Mutations in a nanobody directed at RsfS

The target was the ribosomal silencing factor RsfS from Bacillota.

Target sequence: MENVKLDLVKKMIDEKKGENISVYDVSTTSPICSFIVIATIMNGRQGKAIADELQIIQEKLNERVKHLEGTEKDNWILIDLGDIIVHLFTQEERNRVNLDELIERVHKND

Starting nanobody, numbered sequentially along the chain: QVQLQESGGGLVQPGGSLRLSCAASGTSISYNFLGWYRQAPGKERELVASIFFSFLPDYAESVEGRFTISRDNVKNTLYLQMNSLKPEDTAMYYCRDILSNSWGQGTQVTVSS

Structure prediction before any mutation:
Amino acid sequence: MENVKLDLVKKMIDEKKGENISVYDVSTTSPICSFIVIATIMNGRQGKAIADELQIIQEKLNERVKHLEGTEKDNWILIDLGDIIVHLFTQEERNRVNLDELIERVHKND
Amino acid sequence: QVQLQESGGGLVQPGGSLRLSCAASGTSISYNFLGWYRQAPGKERELVASIFFSFLPDYAESVEGRFTISRDNVKNTLYLQMNSLKPEDTAMYYCRDILSNSWGQGTQVTVSS
């Protein structure tokens, strides 16, 4: 499947030094979005910078950010781009929450 | 700042029902990874039920079929419907926003004959 917006999102996160970018196609298990993107950030300041750039991508696509949660002081930031939802975690919080494993389990179906 | 406030606990007879509520502010529960935990006297806090985003809920084996987690996105409130209550369900019940690592203050549920 080709997704230009997803490629732009992944590229932007990478350019802003986000690491360990995981992309989960949840279009068959979620009626709300097609992709969940999880990436590791060093801190909330970097996460906010990424969120700001993702908003620019949305504006260029004539779309809006539907929801943003988290600030530059937080260890977790969520950005709802519509069909793509982005989660940014510090490494420690990513390990603690382990959203990757939860989504993989749902994909496996029982 | 995420804030969570539980309510709806109380004293109930075995076989009875209770509905716990967790009012949230500072976060939108529709995006989050939310859970109900419980801590019985002398025991560690344990996950009872969780819900993430649009996915199906997960339940601890000990409560499956009896408890139902749900949410009302308009009221920004998480619920736990507890049916067929047993004495071993007696505990302090906590609401948690797992992603922000925020906890409520807890509500006591006591099931006794």
């Amino acid at each position: 499947m080709e997704n230009v917006k997803l490629d732009l999102v992944k590229k932007m996160i990478d350019e802003k030094k986000g690491e360990n970018i995981s992309v989960y196609d949840v279009s068959t298990t979620s009626p709300i979005c097609s992709f969940i993107v999880i990436a590791t950030i060093m801190n909330g300041r970097q996460g906010k910078a990424i969120a700001d750039e993702l908003q620019i991508i949305q504006e260029k696509l004539n779309e809006r950010v539907k929801h943003l949660e988290g600030t530059e002081k937080d260890n977790w930031i969520l950005i709802d781009l519509g069909d793509i939802i982005v989660h940014l975690f510090t490494q420690e919080e990513r390990n603690r929450v382990n959203l990757d494993e939860l989504i993989e389990r749902v994909h496996k179906n029982d | 700042q995420v804030q969570l406030q539980e309510s709806g606990g109380g004293l109930v007879q075995p076989g009875g029902s209770l509905r716990l509520s967790c009012a949230a502010s500072g976060t939108s529960i529709s995006y989050n990874f939310l859970g109900w935990y419980r801590q019985a006297p002398g025991k560690e806090r344990e996950l009872v039920a969780s819900i993430f985003f649009s996915f199906l809920p997960d339940y601890a084996e000990s409560v499956e079929g009896r408890f139902t987690i749900s949410r009302d996105n308009v009221k920004n409130t998480l619920y736990l419907q507890m049916n067929s209550l047993k004495p071993e369900d007696t505990a302090m019940y906590y609401c948690r926003d797992i992603l922000s690592n925020s906890w409520g203050q807890g509500t006591q549920v006591t099931v006794s004959s």

All structures and binding outcomes were computed, not measured.

Variant 1. The nanobody received serine in place of Phe33, a CDR1 residue that lay against target Leu102. This binder was predicted to underperform its parent, meaning the best design so far, and was dropped. It could not be placed reliably on the target, so lost hydrophobic packing was only a possible explanation.

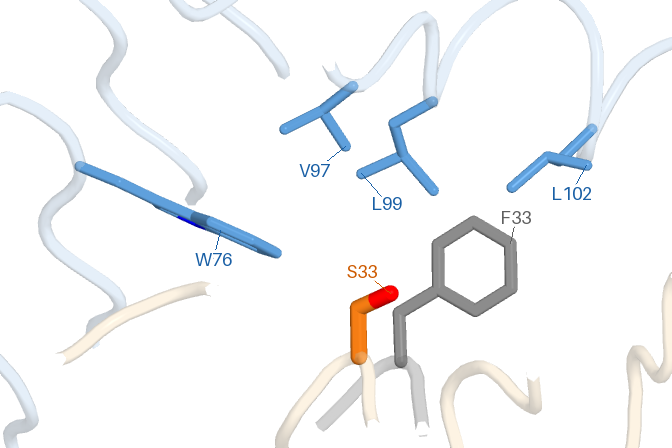
Serine (orange) in place of binder Phe33 (gray), with target Trp76, Val97, Leu99 and Leu102 (blue). The close-ups each come from a single predicted structure, whose polar contacts are dashed; some don't hold up in repeat predictions, and the text doesn't count them.

Variant 2. Tyrosine was put in place of Asp58, which formed a salt bridge from CDR2 to target Arg105. According to the prediction, the variant bound worse than the parent, and Asp58 stayed. Its modelled position was uncertain, but losing the charge pair was a plausible cause.

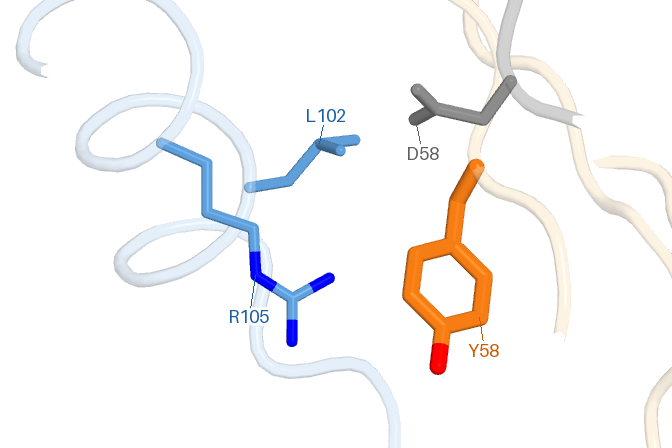
Tyrosine in place of binder Asp58, with target Leu102 and Arg105.

Variant 3. CDR2 took aspartate in place of Ser54, which hydrogen-bonded to target Ser30 and touched Pro31 and Ile32. The variant was predicted to bind more avidly and became the parent. Asp54 kept the hydrogen bond and rested against target Ser30 and Pro31. Its carboxylate may have suited this loop, although the contacts changed too little to explain the gain.

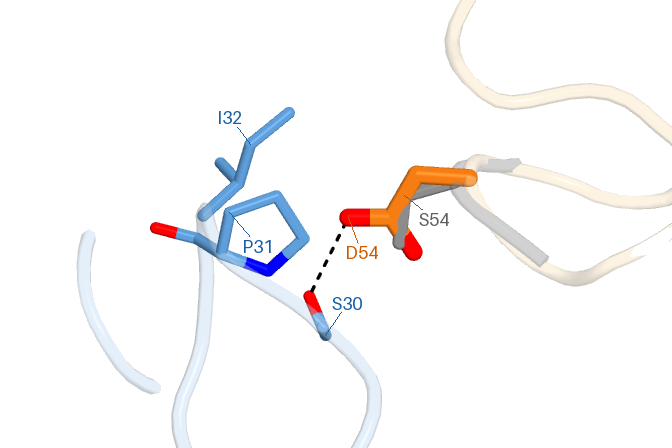
Aspartate in place of binder Ser54, with target Ser30, Pro31 and Ile32.

Variant 4. Histidine went in place of Asn32, a CDR1 residue that only grazed target Glu69 and Trp76. The mutation was expected to leave the nanobody far better able to bind, and was kept. His32 lay against both residues and hydrogen-bonded to Glu69, while binder Phe33 reached target Leu99. The imidazole ring probably helped by combining a hydrogen-bond donor with a flat packing surface.

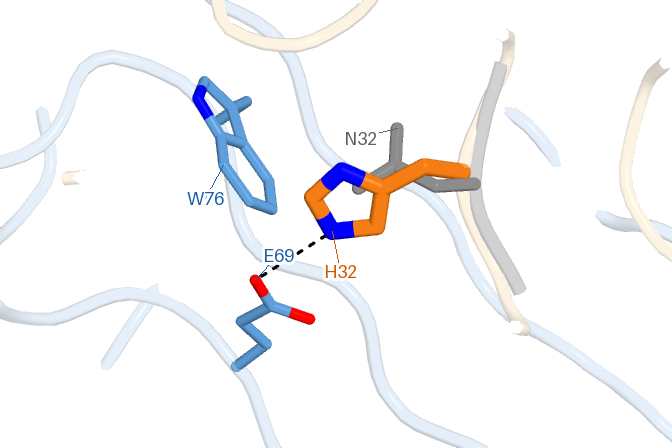
Histidine in place of binder Asn32, with target Glu69 and Trp76.

Variant 5. CDR3 received serine in place of Leu99, which contacted target Trp76, Phe89 and Val97 and made a backbone hydrogen bond to target Arg96. This binder underperformed the parent in computed binding and was set aside. Ser99 retained the backbone bond and Trp76 but lost Phe89 and Val97, suggesting that it was too small and polar for this hydrophobic patch.

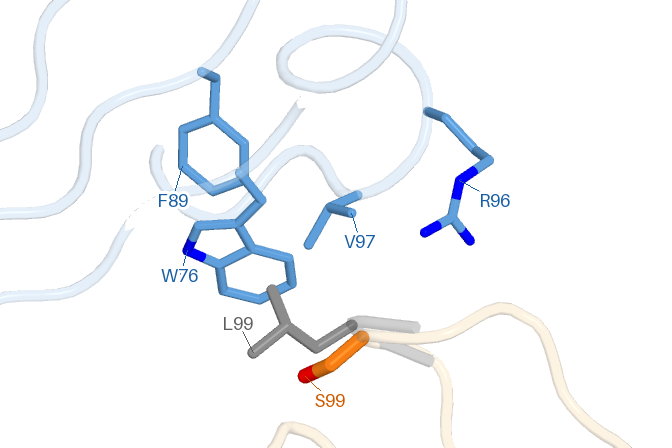
Serine in place of binder Leu99, with target Trp76, Phe89, Arg96 and Val97.

Variant 6. Isoleucine stood in place of Phe52, a CDR2 residue touching target Ile36, Leu99 and Leu102. By the prediction, the variant bound far worse than the parent, and it was discarded. Ile52 reached only Leu102, and binder Asp54 lost its hydrogen bonds to target Ser30 and the Ile32 backbone. A side chain branched so near the backbone may have fitted poorly.

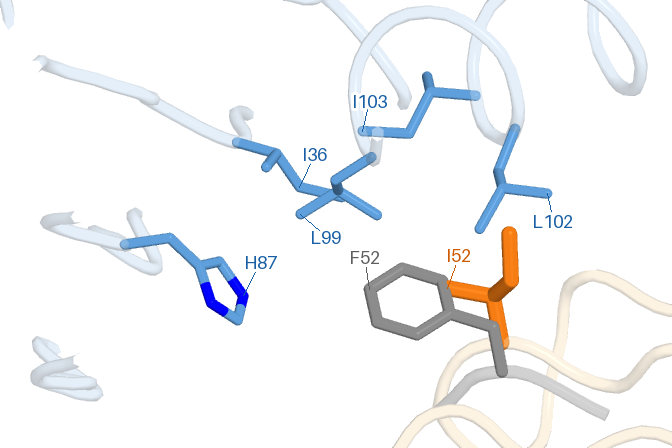
Isoleucine in place of binder Phe52, with target Ile36, Leu99 and Leu102.

Variant 7. CDR3 carried serine in place of Leu99 and aspartate in place of Asn101. The leucine had covered target Trp76, Phe89 and Val97, and the asparagine had touched target Arg96. The variant was expected to bind much less avidly than the parent and was dropped. Asp101 formed a salt bridge with that arginine, but Ser99 kept only Trp76 and lost the backbone hydrogen bond. The new charge pair apparently could not compensate.

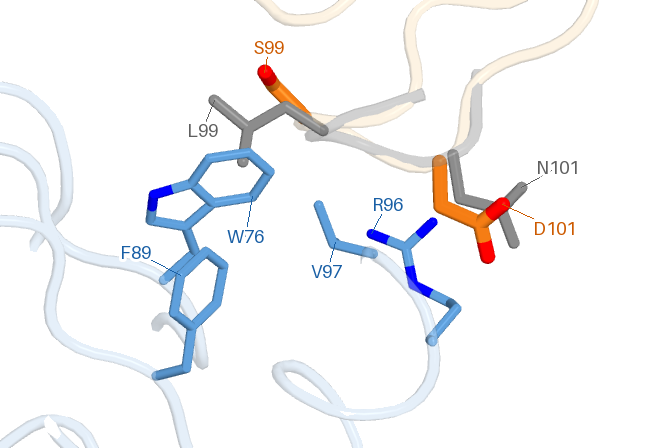
Serine and aspartate in place of binder Leu99 and Asn101, with target Trp76, Phe89, Arg96 and Val97.

Variant 8. The binder took alanine in place of Phe33, which touched target Leu99 and Leu102, and isoleucine in place of its own Leu99, on the target's Trp76 patch. The pair was predicted to leave it less able to bind, and neither was kept. Ala33 scarcely reached the two leucines, and Ile99 lost target Phe89 and Val97. Either loss could have been responsible.

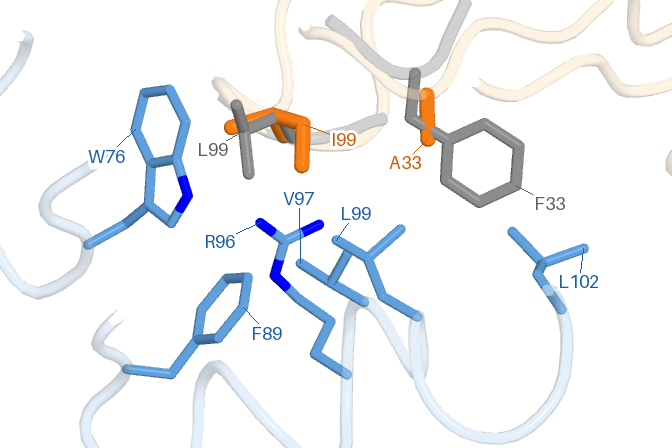
Alanine and isoleucine in place of binder Phe33 and Leu99, with target Trp76, Phe89, Val97, Leu99 and Leu102.

Variant 9. Leucine went in place of binder Phe52, which lay against target Ile36, Leu99 and Leu102. This binder roughly matched the parent in predicted binding, and the parent stood. Leu52 lost Ile36 but held both leucines. Since isoleucine had held only one, shape and contact with target Leu99 seemed to matter more than aromaticity.

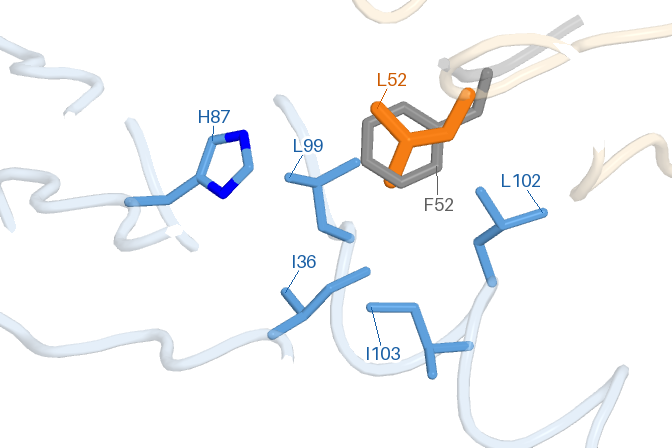
Leucine in place of binder Phe52, with target Ile36, Leu99 and Leu102.

Variant 10. The binder carried leucine in place of Phe33 and tyrosine in place of Phe52. Both phenylalanines had touched target Leu99 and Leu102, and Phe52 also met Ile36. According to the prediction, the variant bound better, and it became the parent. Leu33 made only marginal contact, whereas Tyr52 lay against target Ile36, His87 and Leu99 and hydrogen-bonded to His87. Its hydroxyl may have supplied the gain, but neither mutation was tested alone.

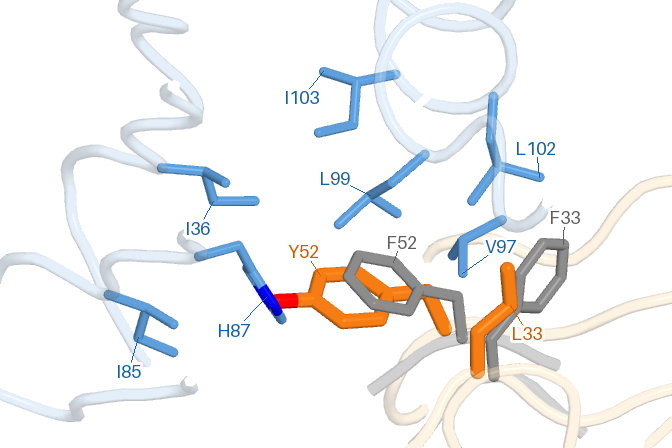
Leucine and tyrosine in place of binder Phe33 and Phe52, with target Ile36, His87, Leu99 and Leu102.

Variant 11. CDR3 received arginine in place of Ile98, which touched target Val97 and made a backbone hydrogen bond to target Arg96. The variant was predicted to bind less avidly than the parent, so Ile98 remained. Arg98 kept both contacts and added a hydrogen bond to the Val97 backbone, but binder Phe55 and Leu56 lost packing. That shift, or the charge beside a hydrophobic residue, may have outweighed the new bond.

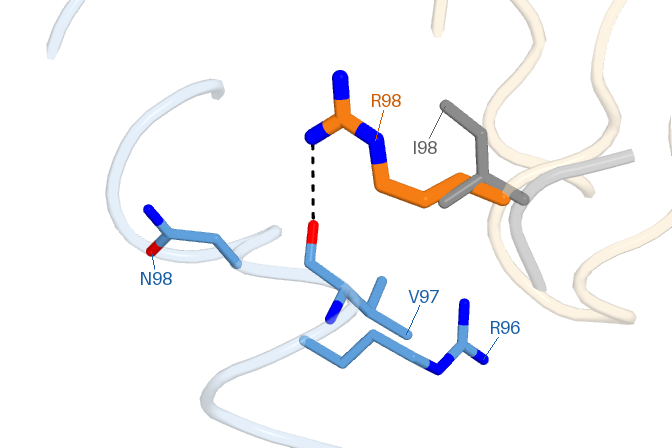
Arginine in place of binder Ile98, with target Arg96, Val97 and Asn98.

Variant 12. The binder took arginine in place of Leu33, which grazed target Val97 and Leu102, and leucine in place of Phe53, which touched target Ile32 and Ile85. The mutations were expected to leave it better able to bind, and both were kept. Leu53 preserved the old contacts. Arg33 hydrogen-bonded to the backbone of target Val97 and Asn98 and lay along target Leu99 and Leu102. Its long stem and polar tip plausibly helped, despite the like charge of nearby target Arg105, though Leu53 may also have contributed.

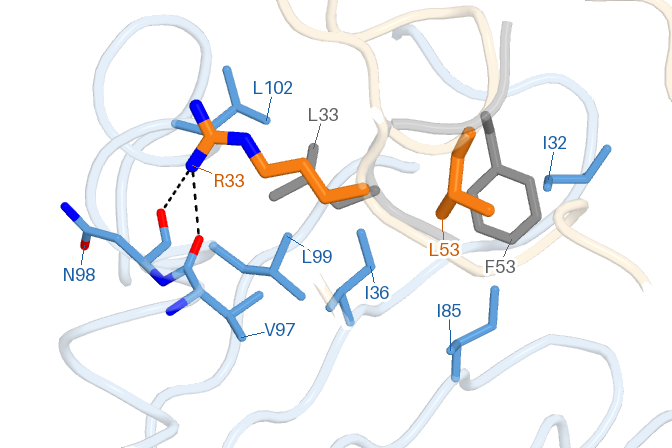
Arginine and leucine in place of binder Leu33 and Phe53, with target Ile32, Ile85, Val97, Asn98, Leu99 and Leu102.

Variant 13. Phenylalanine went in place of binder Arg33, which bonded to the target backbone and touched target Leu99 and Leu102. This binder was predicted to underperform the parent, and Arg33 stayed. Phe33 touched both leucines but could not form the hydrogen bonds, which implied that those bonds gave arginine its advantage.

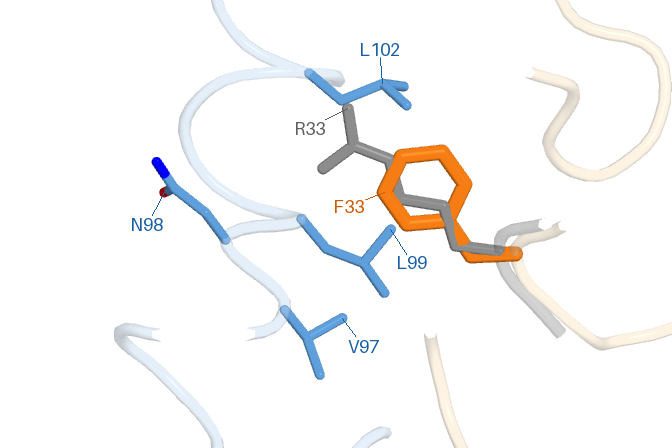
Phenylalanine in place of binder Arg33, with target Val97, Asn98, Leu99 and Leu102.

Variant 14. CDR1 took histidine in place of Thr27, by then only brushing target Glu69. In the prediction, the variant bound much as the parent did, and it was not adopted. His27 made no lasting target contact, consistent with a peripheral position.

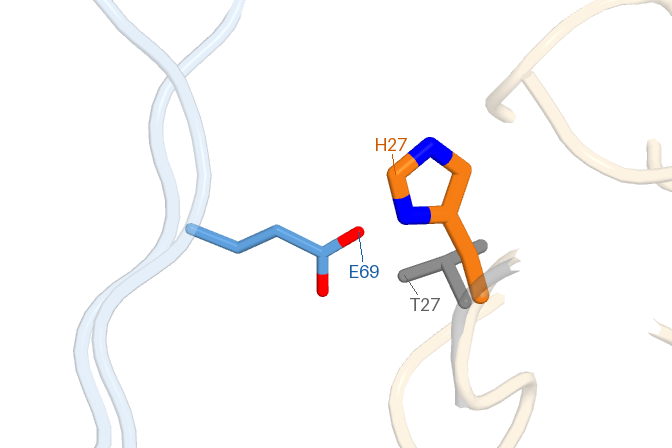
Histidine in place of binder Thr27, with target Glu69.

Variant 15. The binder carried leucine in place of Phe55, which spanned target Val26, Thr29, Ser30 and Pro31, and valine in place of Asn101, which touched target Arg96. The variant was expected to bind far less avidly than the parent and was discarded. Val101 still touched the arginine, but Leu55 reached only Val26. Reduced coverage of the loop seemed the likelier cause, although the mutations were not separated.

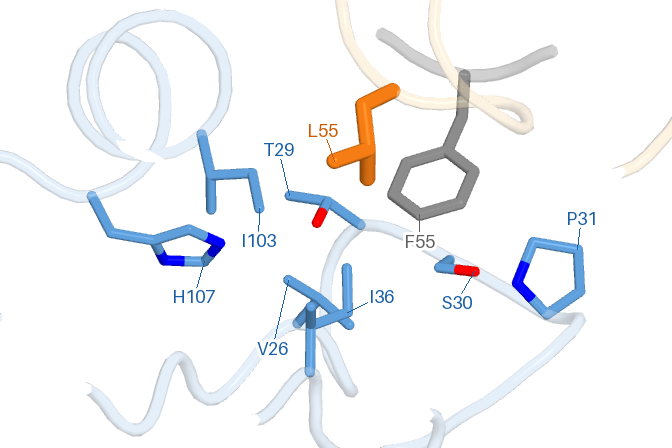
Leucine in place of binder Phe55, with target Val26, Thr29, Ser30 and Pro31.

Variant 16. CDR2 received arginine in place of Tyr52, which met target Ile36, His87 and Leu99, and lysine in place of Phe55, which covered the target loop around Pro31. The pair was predicted to leave the nanobody far less able to bind, and was rejected. No dependable arrangement of the complex emerged. Two positive charges were presumably ill suited to these largely nonpolar surfaces.

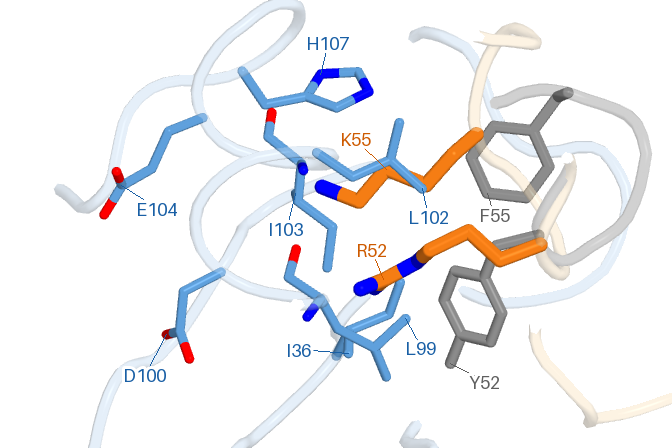
Arginine and lysine in place of binder Tyr52 and Phe55, laid onto the parent's pose, with target Ile36, Leu99, Leu102 and Ile103.

Variant 17. Threonine went in place of binder Ile98, which touched target Val97 and made a backbone hydrogen bond to target Arg96. This binder fell far short of the parent in predicted binding and was dropped. Thr98 kept both interactions, so local contacts did not explain the decline. As with arginine here, binder Phe55 and Leu56 lost packing, hinting that isoleucine helped to seat the wider interface.

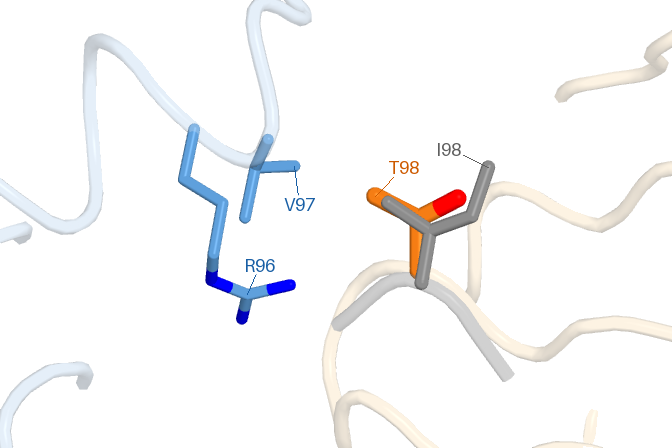
Threonine in place of binder Ile98, with target Arg96 and Val97.

The best design overall was variant 12, which differed from the start by His32, Arg33, Tyr52, Leu53 and Asp54. It was predicted to bind far better than the starting nanobody, and its interface was modelled with confidence.

Final sequence: QVQLQESGGGLVQPGGSLRLSCAASGTSISYHRLGWYRQAPGKERELVASIYLDFLPDYAESVEGRFTISRDNVKNTLYLQMNSLKPEDTAMYYCRDILSNSWGQGTQVTVSS

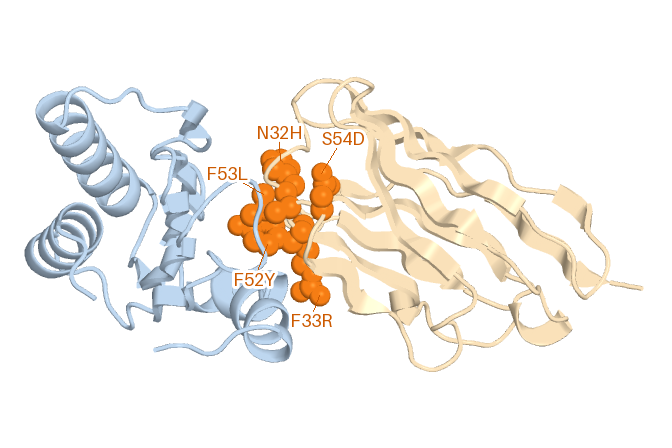
The final complex, with the target pale blue, the binder pale orange and the side chains that differ from the start as orange spheres.

The predictions favored hydrophobic packing supplemented by well-placed hydrogen bonds. In CDR1, this meant histidine at 32 to bond with target Glu69 and arginine at 33 to reach the backbone of target Val97 and Asn98. Binder Tyr31, never varied, bonded to target Asp80 and lay against His67, Leu78 and Ile85.

In CDR2, they favored a residue at 52 that reached target Leu99, with tyrosine adding a bond to His87, and a hydrophobic residue at 53 against target Ile32 and Ile85. Phenylalanine appeared to suit 55, on evidence from paired mutations only. Aspartate was preferred at 58, opposite target Arg105, and at 54, although the latter made no steady contact in the final model. In CDR3, they favored isoleucine at 98 against target Val97 and leucine at 99 against target Trp76 and Phe89.

The predictions disfavored small residues at binder position 33, isoleucine at 52, positive charges at 52 and 55 together, tyrosine at 58, and polar replacements at 98 or 99. An added hydrogen bond or salt bridge in CDR3 did not improve predicted binding when hydrophobic packing was lost along with it.